# Side-chain swaps in a nanobody against a Bacillota transcriptional antiterminator

The target was a transcriptional antiterminator from Bacillota, or possibly one domain of it.

Target sequence: MRPLSLELRLQLLQESGQISPEVAELTRWILKRVEERYGIAVTEENGAMFTTHLAVALQRLRSGEAIDQMLAEGLAEVKAYPEEWAFVNEVVAGEAGRRLGVTVPEAEIGFLAAHLITLVRPDGP

Starting nanobody, numbered sequentially along the chain: QLQLVESGGGLVQAGGSMRLSCAASRNVMKDDVGWHRQAPGKQRELVAKILGFLTGYADSVKGRFTISRDNTKNTVYLQMNSLKVEDTAVYYCAAMDTTTADNYWGQGTQVTVSS

Predicted complex (target, then binder):
Amino acid sequence: MRPLSLELRLQLLQESGQISPEVAELTRWILKRVEERYGIAVTEENGAMFTTHLAVALQRLRSGEAIDQMLAEGLAEVKAYPEEWAFVNEVVAGEAGRRLGVTVPEAEIGFLAAHLITLVRPDGP
Amino acid sequence: QLQLVESGGGLVQAGGSMRLSCAASRNVMKDDVGWHRQAPGKQRELVAKILGFLTGYADSVKGRFTISRDNTKNTVYLQMNSLKVEDTAVYYCAAMDTTTADNYWGQGTQVTVSS
């Protein structure tokens, strides 16, 4: 069944065992912070990819399966967007530390920032 | 819908090299494409990801594996060097299915590293 909302998407991810309740709740919290920071509505239409990648990445961090190697060239492209880079470092990684007890490696910050850039810049970077 | 087909696996001696290919049915520059592997009796694990120019790797393959993409062929590659017996697994290419909130998985390609 195709999700009709981000809330249904998160419920399906949680019910299938792909994410824990704590990861689902943190993901919801982060989506609200994105809406507030960027003045946008995050919906199933524009946010399905960001939401799922965020939730799955947070779950990987809890499981000790983080991607933690990064090539400098790719990272430079993402760091050219300092607002999104700062949001992921300060808001996403900060709250993941507080709620989940995890440290988010720079590689995972990079992938999350890339997905955030895509969400909040629909006409492209 | 996005279709992914893996190829390039086989038997290789330890210390050797092998390149896996993941042919996509369309351009995947904007897709988060990952290579995963599953060894006998173990859980499937993510070993490499590519999104745009961004690449990342699991610690277990550090410095030995390289993920890349050729957009003219809609193909994502996994170059595996300095192969170890521990790299023996079925390798899967995956990208997110936006309809089901799960990954598309191909059939996989077997990589067997002999000592």

All structures and binding outcomes here were predicted by computer, and none was measured.

Step 1. The starting nanobody, the first parent, received two swaps: D to T at position 32 in CDR1 and A to Y at position 101 in CDR3. Modelled with the target, the variant was seemingly a far weaker binder, with no reliable placement. D32 had hydrogen-bonded to target H53 and H115, while A101 had only brushed the surface around target R9 and T52. Threonine may have failed to reach the histidines, or tyrosine may have been too bulky. Neither swap was kept.

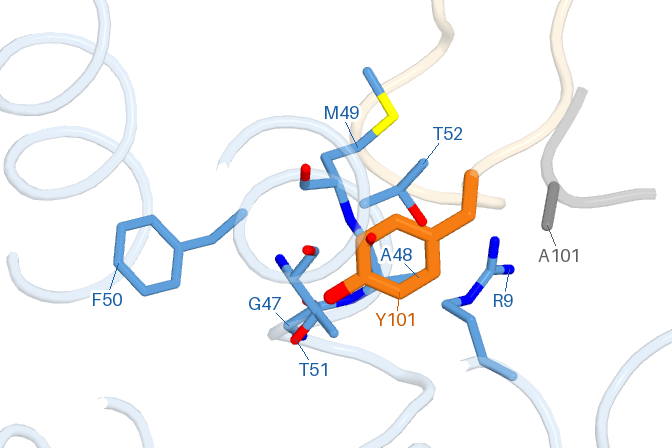
A to Y at position 101, overlaid on the parent's pose near target R9, M49 and T52, with the old side chain gray, the new one orange and target residues blue. In every panel, a dashed line is a polar contact in that particular model; the text follows the consensus of the predictions, so the two can differ.

Step 2. The swap was T to S at position 100 in CDR3. The prediction flagged a possible affinity gain. T100 had made no lasting contact, whereas S100 formed a backbone hydrogen bond to target R9. The binder's T98 and T99 also gained backbone hydrogen bonds to target R2, although packing against target M49 and G110 was lost. Removing threonine's methyl group probably let the loop settle against the two arginines. This variant became the parent.

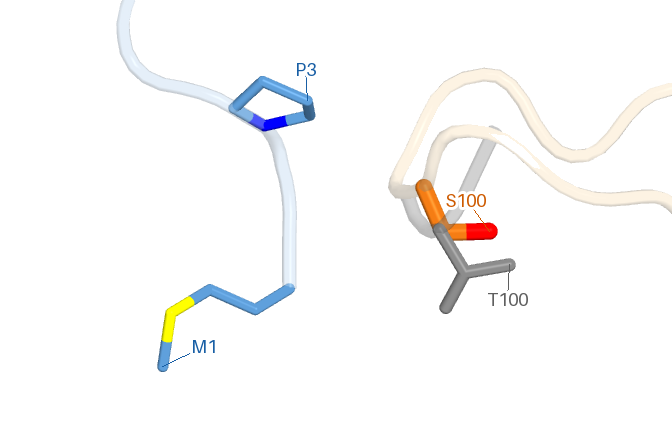
T to S at position 100, with target M1 and P3.

Step 3. Two swaps came together: F to R at position 53 in CDR2 and T to E at position 98 in CDR3. The variant was predicted to bind more strongly than the parent. F53 had only grazed target G74 and E77, but R53 lay against E77 and formed a salt bridge with it. E98 kept the backbone hydrogen bond to target R9 and added a salt bridge to R2 and packing against M49. Each new charge thus met an opposite one, and either could have supplied the gain. Both were carried forward.

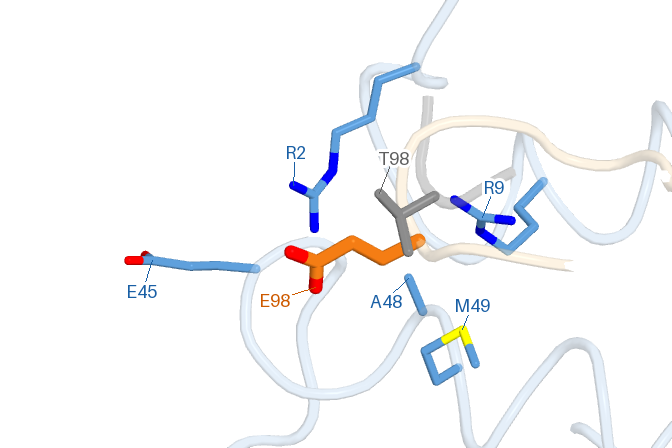
T to E at position 98, with target R2, R9 and M49.

Step 4. The swaps were G to S at position 56 in CDR2 and S to T at position 100. In the modelled complex, the variant appeared to bind far more weakly and found no dependable orientation. G56 had lain just within reach of target I67, Q69 and F111, where a side chain might cause crowding. Restoring threonine also undid step 2, putting the backbone bond to target R9 at risk. The two effects could not be separated here, and the parent stayed.

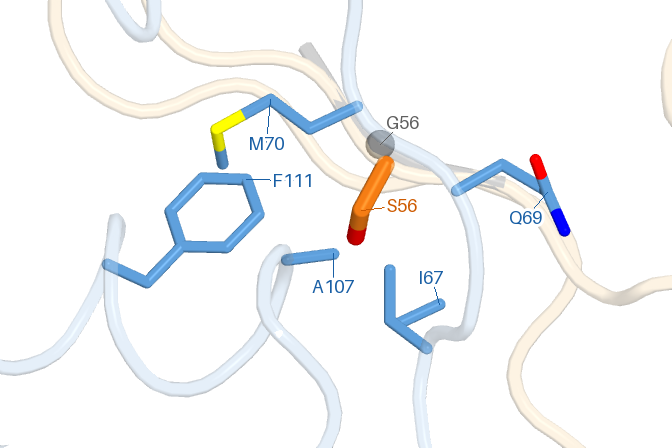
G to S at position 56, overlaid on the parent's pose near target I67, Q69 and F111.

Step 5. The swap was N to F at position 103 in CDR3. The calculation pointed to a possible rise in affinity. Asparagine had held no steady contact, but phenylalanine rested against T52, H53 and V56 on a target helix. Nearby, the binder's M96 gained packing against target M49, and A101 gained contacts with target R9 and A48. The ring probably covered a partly nonpolar patch and steadied the loop. F103 joined the parent.

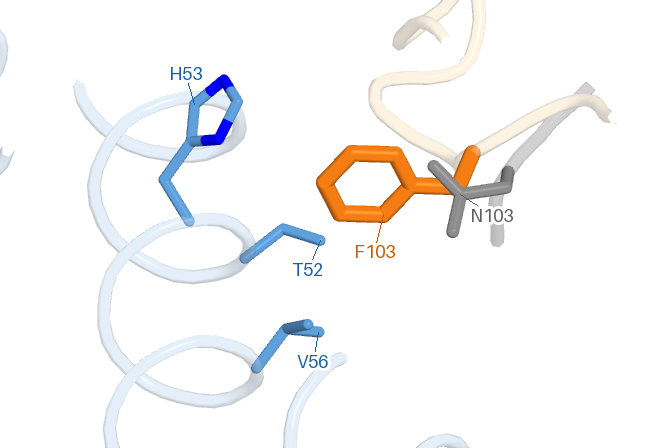
N to F at position 103, with target T52, H53 and V56.

Step 6. The next swap was F to S at position 103. This variant was computed to be a weaker binder than the parent. Serine lost the packing against target T52, H53 and V56, and the binder's S100, A101 and D102 all lost bonds to target R9. A small polar side chain apparently could neither cover the helix nor support the neighbouring loop. F103 was retained.

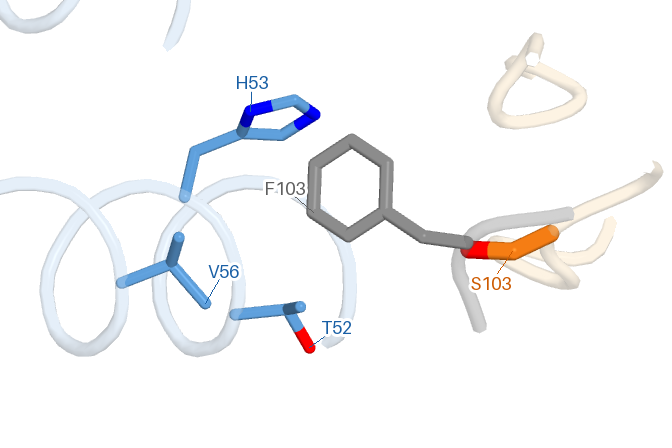
F to S at position 103, with target T52, H53 and V56.

Step 7. This step paired D to N at position 31 in CDR1 with F to E at position 103. Modelled against the target, the variant seemed a much weaker binder and could not be placed with confidence. D31 had touched target M49 and hydrogen-bonded to H53, an interaction that a neutral amide might weaken. Glutamate brought a charge to the patch that F103 had covered, where shedding water would probably be costly. Both swaps were dropped, their separate costs unknown.

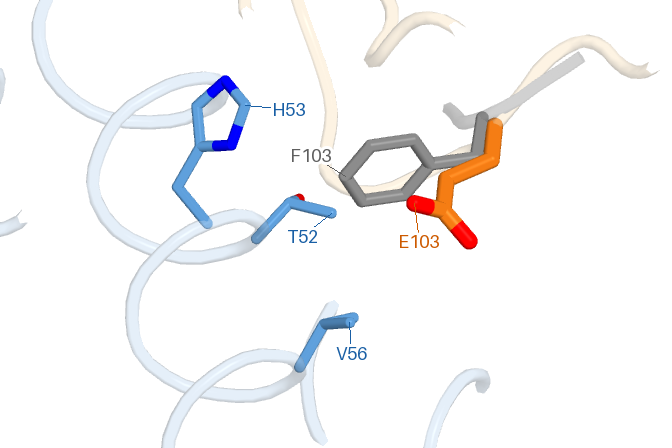
F to E at position 103, overlaid on the parent's pose near target T52, H53 and V56.

Step 8. The swap was D to R at position 102 in CDR3. The prediction flagged a possible affinity loss. D102 had formed a salt bridge with target R9, whereas R102 made no persistent contact. Reversing the charge removed an attraction and may have added repulsion between the two arginines. The parent kept D102.

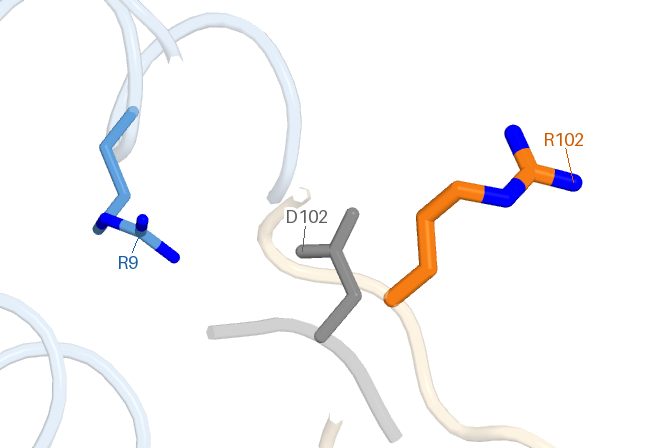
D to R at position 102, with target R9.

Step 9. The swaps were D to E at position 32 and M to S at position 96 in CDR3. The variant was predicted to be a stronger binder than the parent. In the parent, D32 had hydrogen-bonded only to target H115; glutamate, one methylene longer, reached both H53 and H115. S96 traded methionine's packing against target M49, T52 and H53 for a hydrogen bond to H53. Elsewhere, the binder's K49 gained a salt bridge to target E108, while A101 lost several contacts. Better polar pairing around the histidines plausibly explained the gain, though neither swap was tested alone. Both entered the parent.

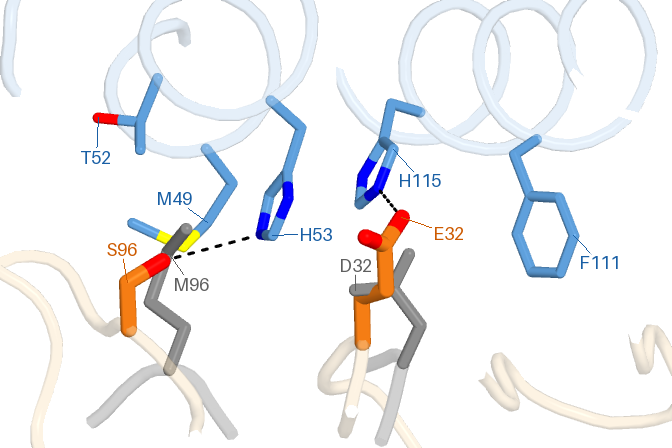
D to E at position 32 and M to S at position 96, with target M49, H53 and H115.

Step 10. The swap G to S at position 56 was now made alone. In complex with the target, the modelled variant was seemingly a far weaker binder. Serine pressed against target F111, which glycine had scarcely touched, and the binder's R53 lost its packing against target E77. Other contacts were gained, so the contacts did not explain the size of the loss. Glycine may have allowed a close approach or a backbone shape that serine disfavoured. G56 stayed.

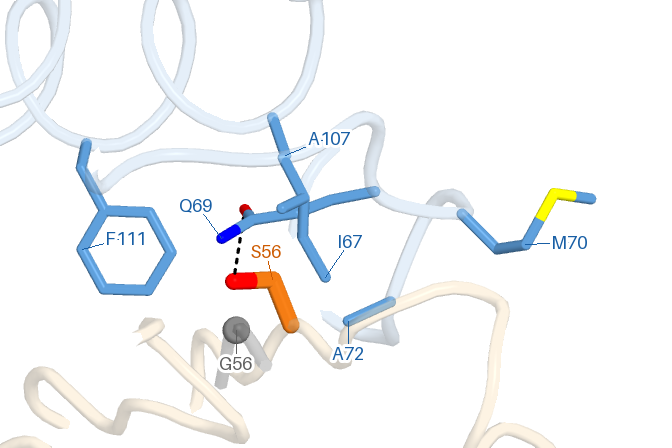
G to S at position 56, with target I67, Q69, M70 and F111.

Step 11. This step combined E to T at position 98 with D to E at position 102. The calculation suggested that affinity was possibly unchanged. T98 preserved the backbone hydrogen bond to target R9, which seemed not to require glutamate. E102 lost the hydrogen bond that D102 by then made to target Q18, and the binder's S96 lost its bond to target H53. Compared with step 8, this hinted that charge mattered more than length at position 102, although the two swaps could have offset each other. The parent was retained.

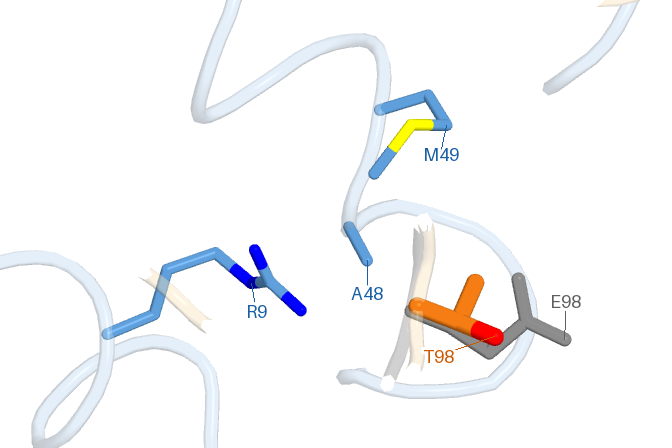
E to T at position 98, with target R9, A48 and M49.

Step 12. The swaps were E to F at position 32 and A to S at position 101. The variant was predicted to bind far more weakly than the parent, and no convincing complex emerged. Phenylalanine could not reproduce the hydrogen bonds from E32 to target H53 and H115, while serine added a hydroxyl where A101 had rested against target R9 and L12. Losing the histidine bonds was a plausible cause, but the pairing left that unproven. Neither swap was kept.

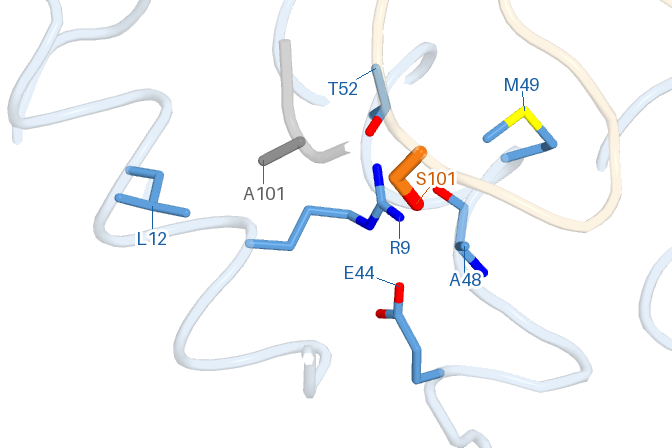
A to S at position 101, overlaid on the parent's pose near target R9, L12 and M49.

Step 13. This step joined R to E at position 53 with F to Y at position 103. As modelled, the variant looked a much weaker binder. R53 had formed salt bridges with target E73 and E77; E53 held no stable contact, probably because those acids repelled it. Y103 still touched target V56 and gained a backbone hydrogen bond with Q18, but no longer lay against T52 and H53. Both changes could have contributed, and both were discarded.

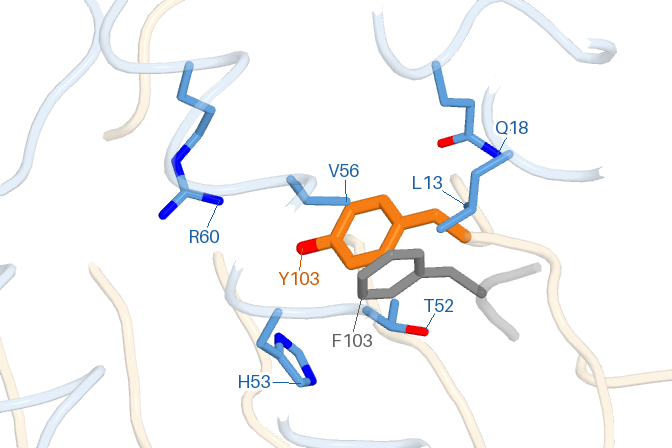
F to Y at position 103, with target Q18, T52, H53 and V56.

Step 14. The swaps were G to A at position 56 and A to S at position 101. The prediction flagged a possible large loss of affinity. S101 kept alanine's packing against target R9 and L12. A56 made new contacts with target M70, A72 and F111, but the binder's E32 lost its hydrogen bond to target H53, and R53 its salt bridge to target E73. Taken with step 10, this suggested that even a methyl group at position 56 disturbed the fit, though S101 could not be cleared. The parent stayed.

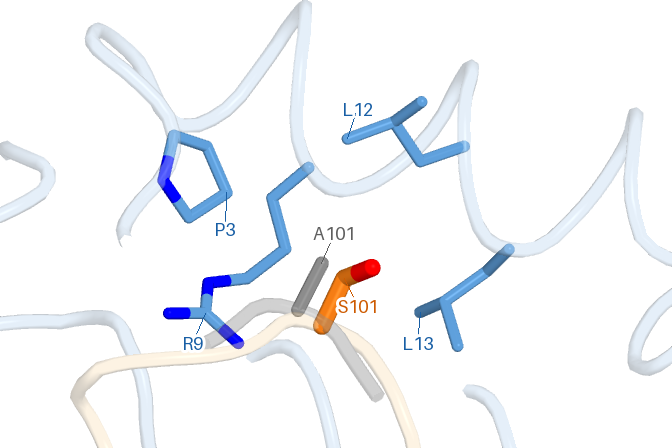
A to S at position 101, with target R9, L12 and L13.

Step 15. The swap was K to S at position 49 in CDR2. The variant was computed to be a far weaker binder than the parent. Despite lying near the like charge of target R60, K49 had packed against target I67 and F111 and formed a salt bridge with E108. With serine, the nanobody sat differently, and the residue merely brushed target L75. Lysine's long nonpolar stem and charged tip apparently helped to fix the orientation. K49 was retained.

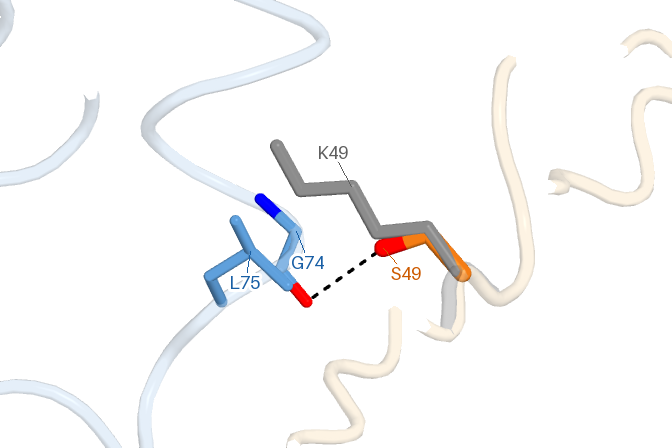
K to S at position 49, with the parent overlaid on the new pose near target G74 and L75.

Step 16. Two CDR2 neighbours changed: G to L at position 56 and Y to R at position 57. Modelled with the target, the variant was seemingly a much weaker binder. Y57 had formed backbone-to-backbone hydrogen bonds with D68 and Q69 on a target strand. The nanobody now lay in another orientation, with L56 against target M70 and R57 only skimming target E73 and G74. Leucine's bulk may have prevented the strand pairing, and losing the tyrosine ring may have added to the cost. Neither swap was carried forward.

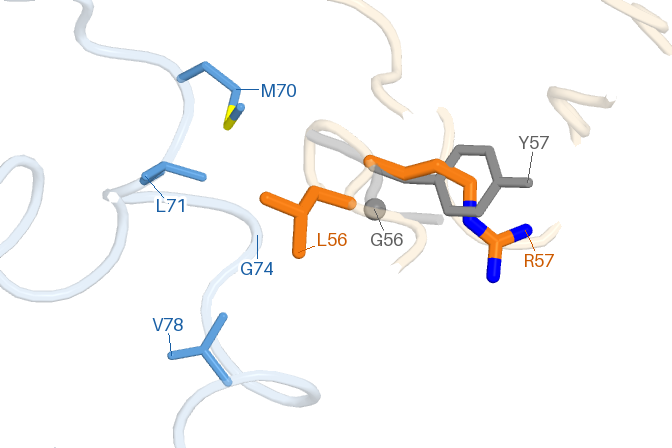
G to L at position 56 and Y to R at position 57, with the parent overlaid on the new pose near target M70, L71 and G74.

Step 17. The swaps were S to T at position 100 and A to G at position 101. The calculation indicated a possible drop in affinity. T100 kept the backbone hydrogen bond to target R9 and touched R2, but G101 lost alanine's packing against target R9 and L12. Contacts shifted along the loop: D102 exchanged target Q18 for R9, E98 lost its bond to target R9, and F103 lost contact with target V56. Glycine's flexibility or threonine's branching may have unsettled CDR3. The parent was kept.

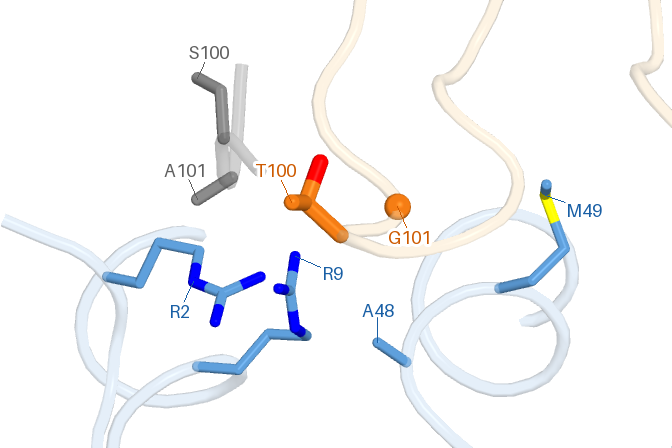
S to T at position 100 and A to G at position 101, with the parent overlaid on the new pose near target R2, R9 and M49.

The best design overall was the variant from step 9, which differed from the start by carrying E32, R53, S96, E98, S100 and F103. It was predicted to bind far more strongly than the starting nanobody, and its interface was modelled with confidence.

Final sequence: QLQLVESGGGLVQAGGSMRLSCAASRNVMKDEVGWHRQAPGKQRELVAKILGRLTGYADSVKGRFTISRDNTKNTVYLQMNSLKVEDTAVYYCAASDETSADFYWGQGTQVTVSS

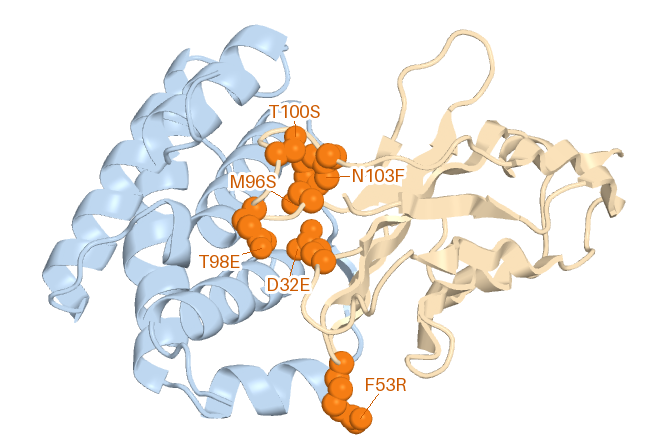
The whole final complex, with the target pale blue, the binder pale orange and the side chains that differ from the start shown as orange spheres.

In CDR1 and CDR3, the predictions favoured hydrogen-bonding partners for target H53 and H115, supplied by the pair E32 and S96, beside a nonpolar ring at position 103 covering target T52, H53 and V56. Around target R9 and Q18, they favoured serine at binder position 100, alanine at 101 and an acidic residue at 102. Position 98, which bonded through backbone, appeared more tolerant. In CDR2, they favoured lysine at 49 to span target I67, F111 and E108, a positive side chain at 53 facing target E73 and E77, and glycine at 56 beside the strand pairing of Y57. The binder's L51 and L54 added nonpolar packing around target F111 but were never varied.

The clearest things to avoid, each predicted to weaken binding by itself, were serine at position 49, 56 or 103 and arginine at 102. Every variant with a side chain at 56 fared far worse. On the less certain evidence of paired swaps, the predictions also disfavoured threonine or phenylalanine at 32, an acid at 53 or 103, and replacement of the alanine at 101.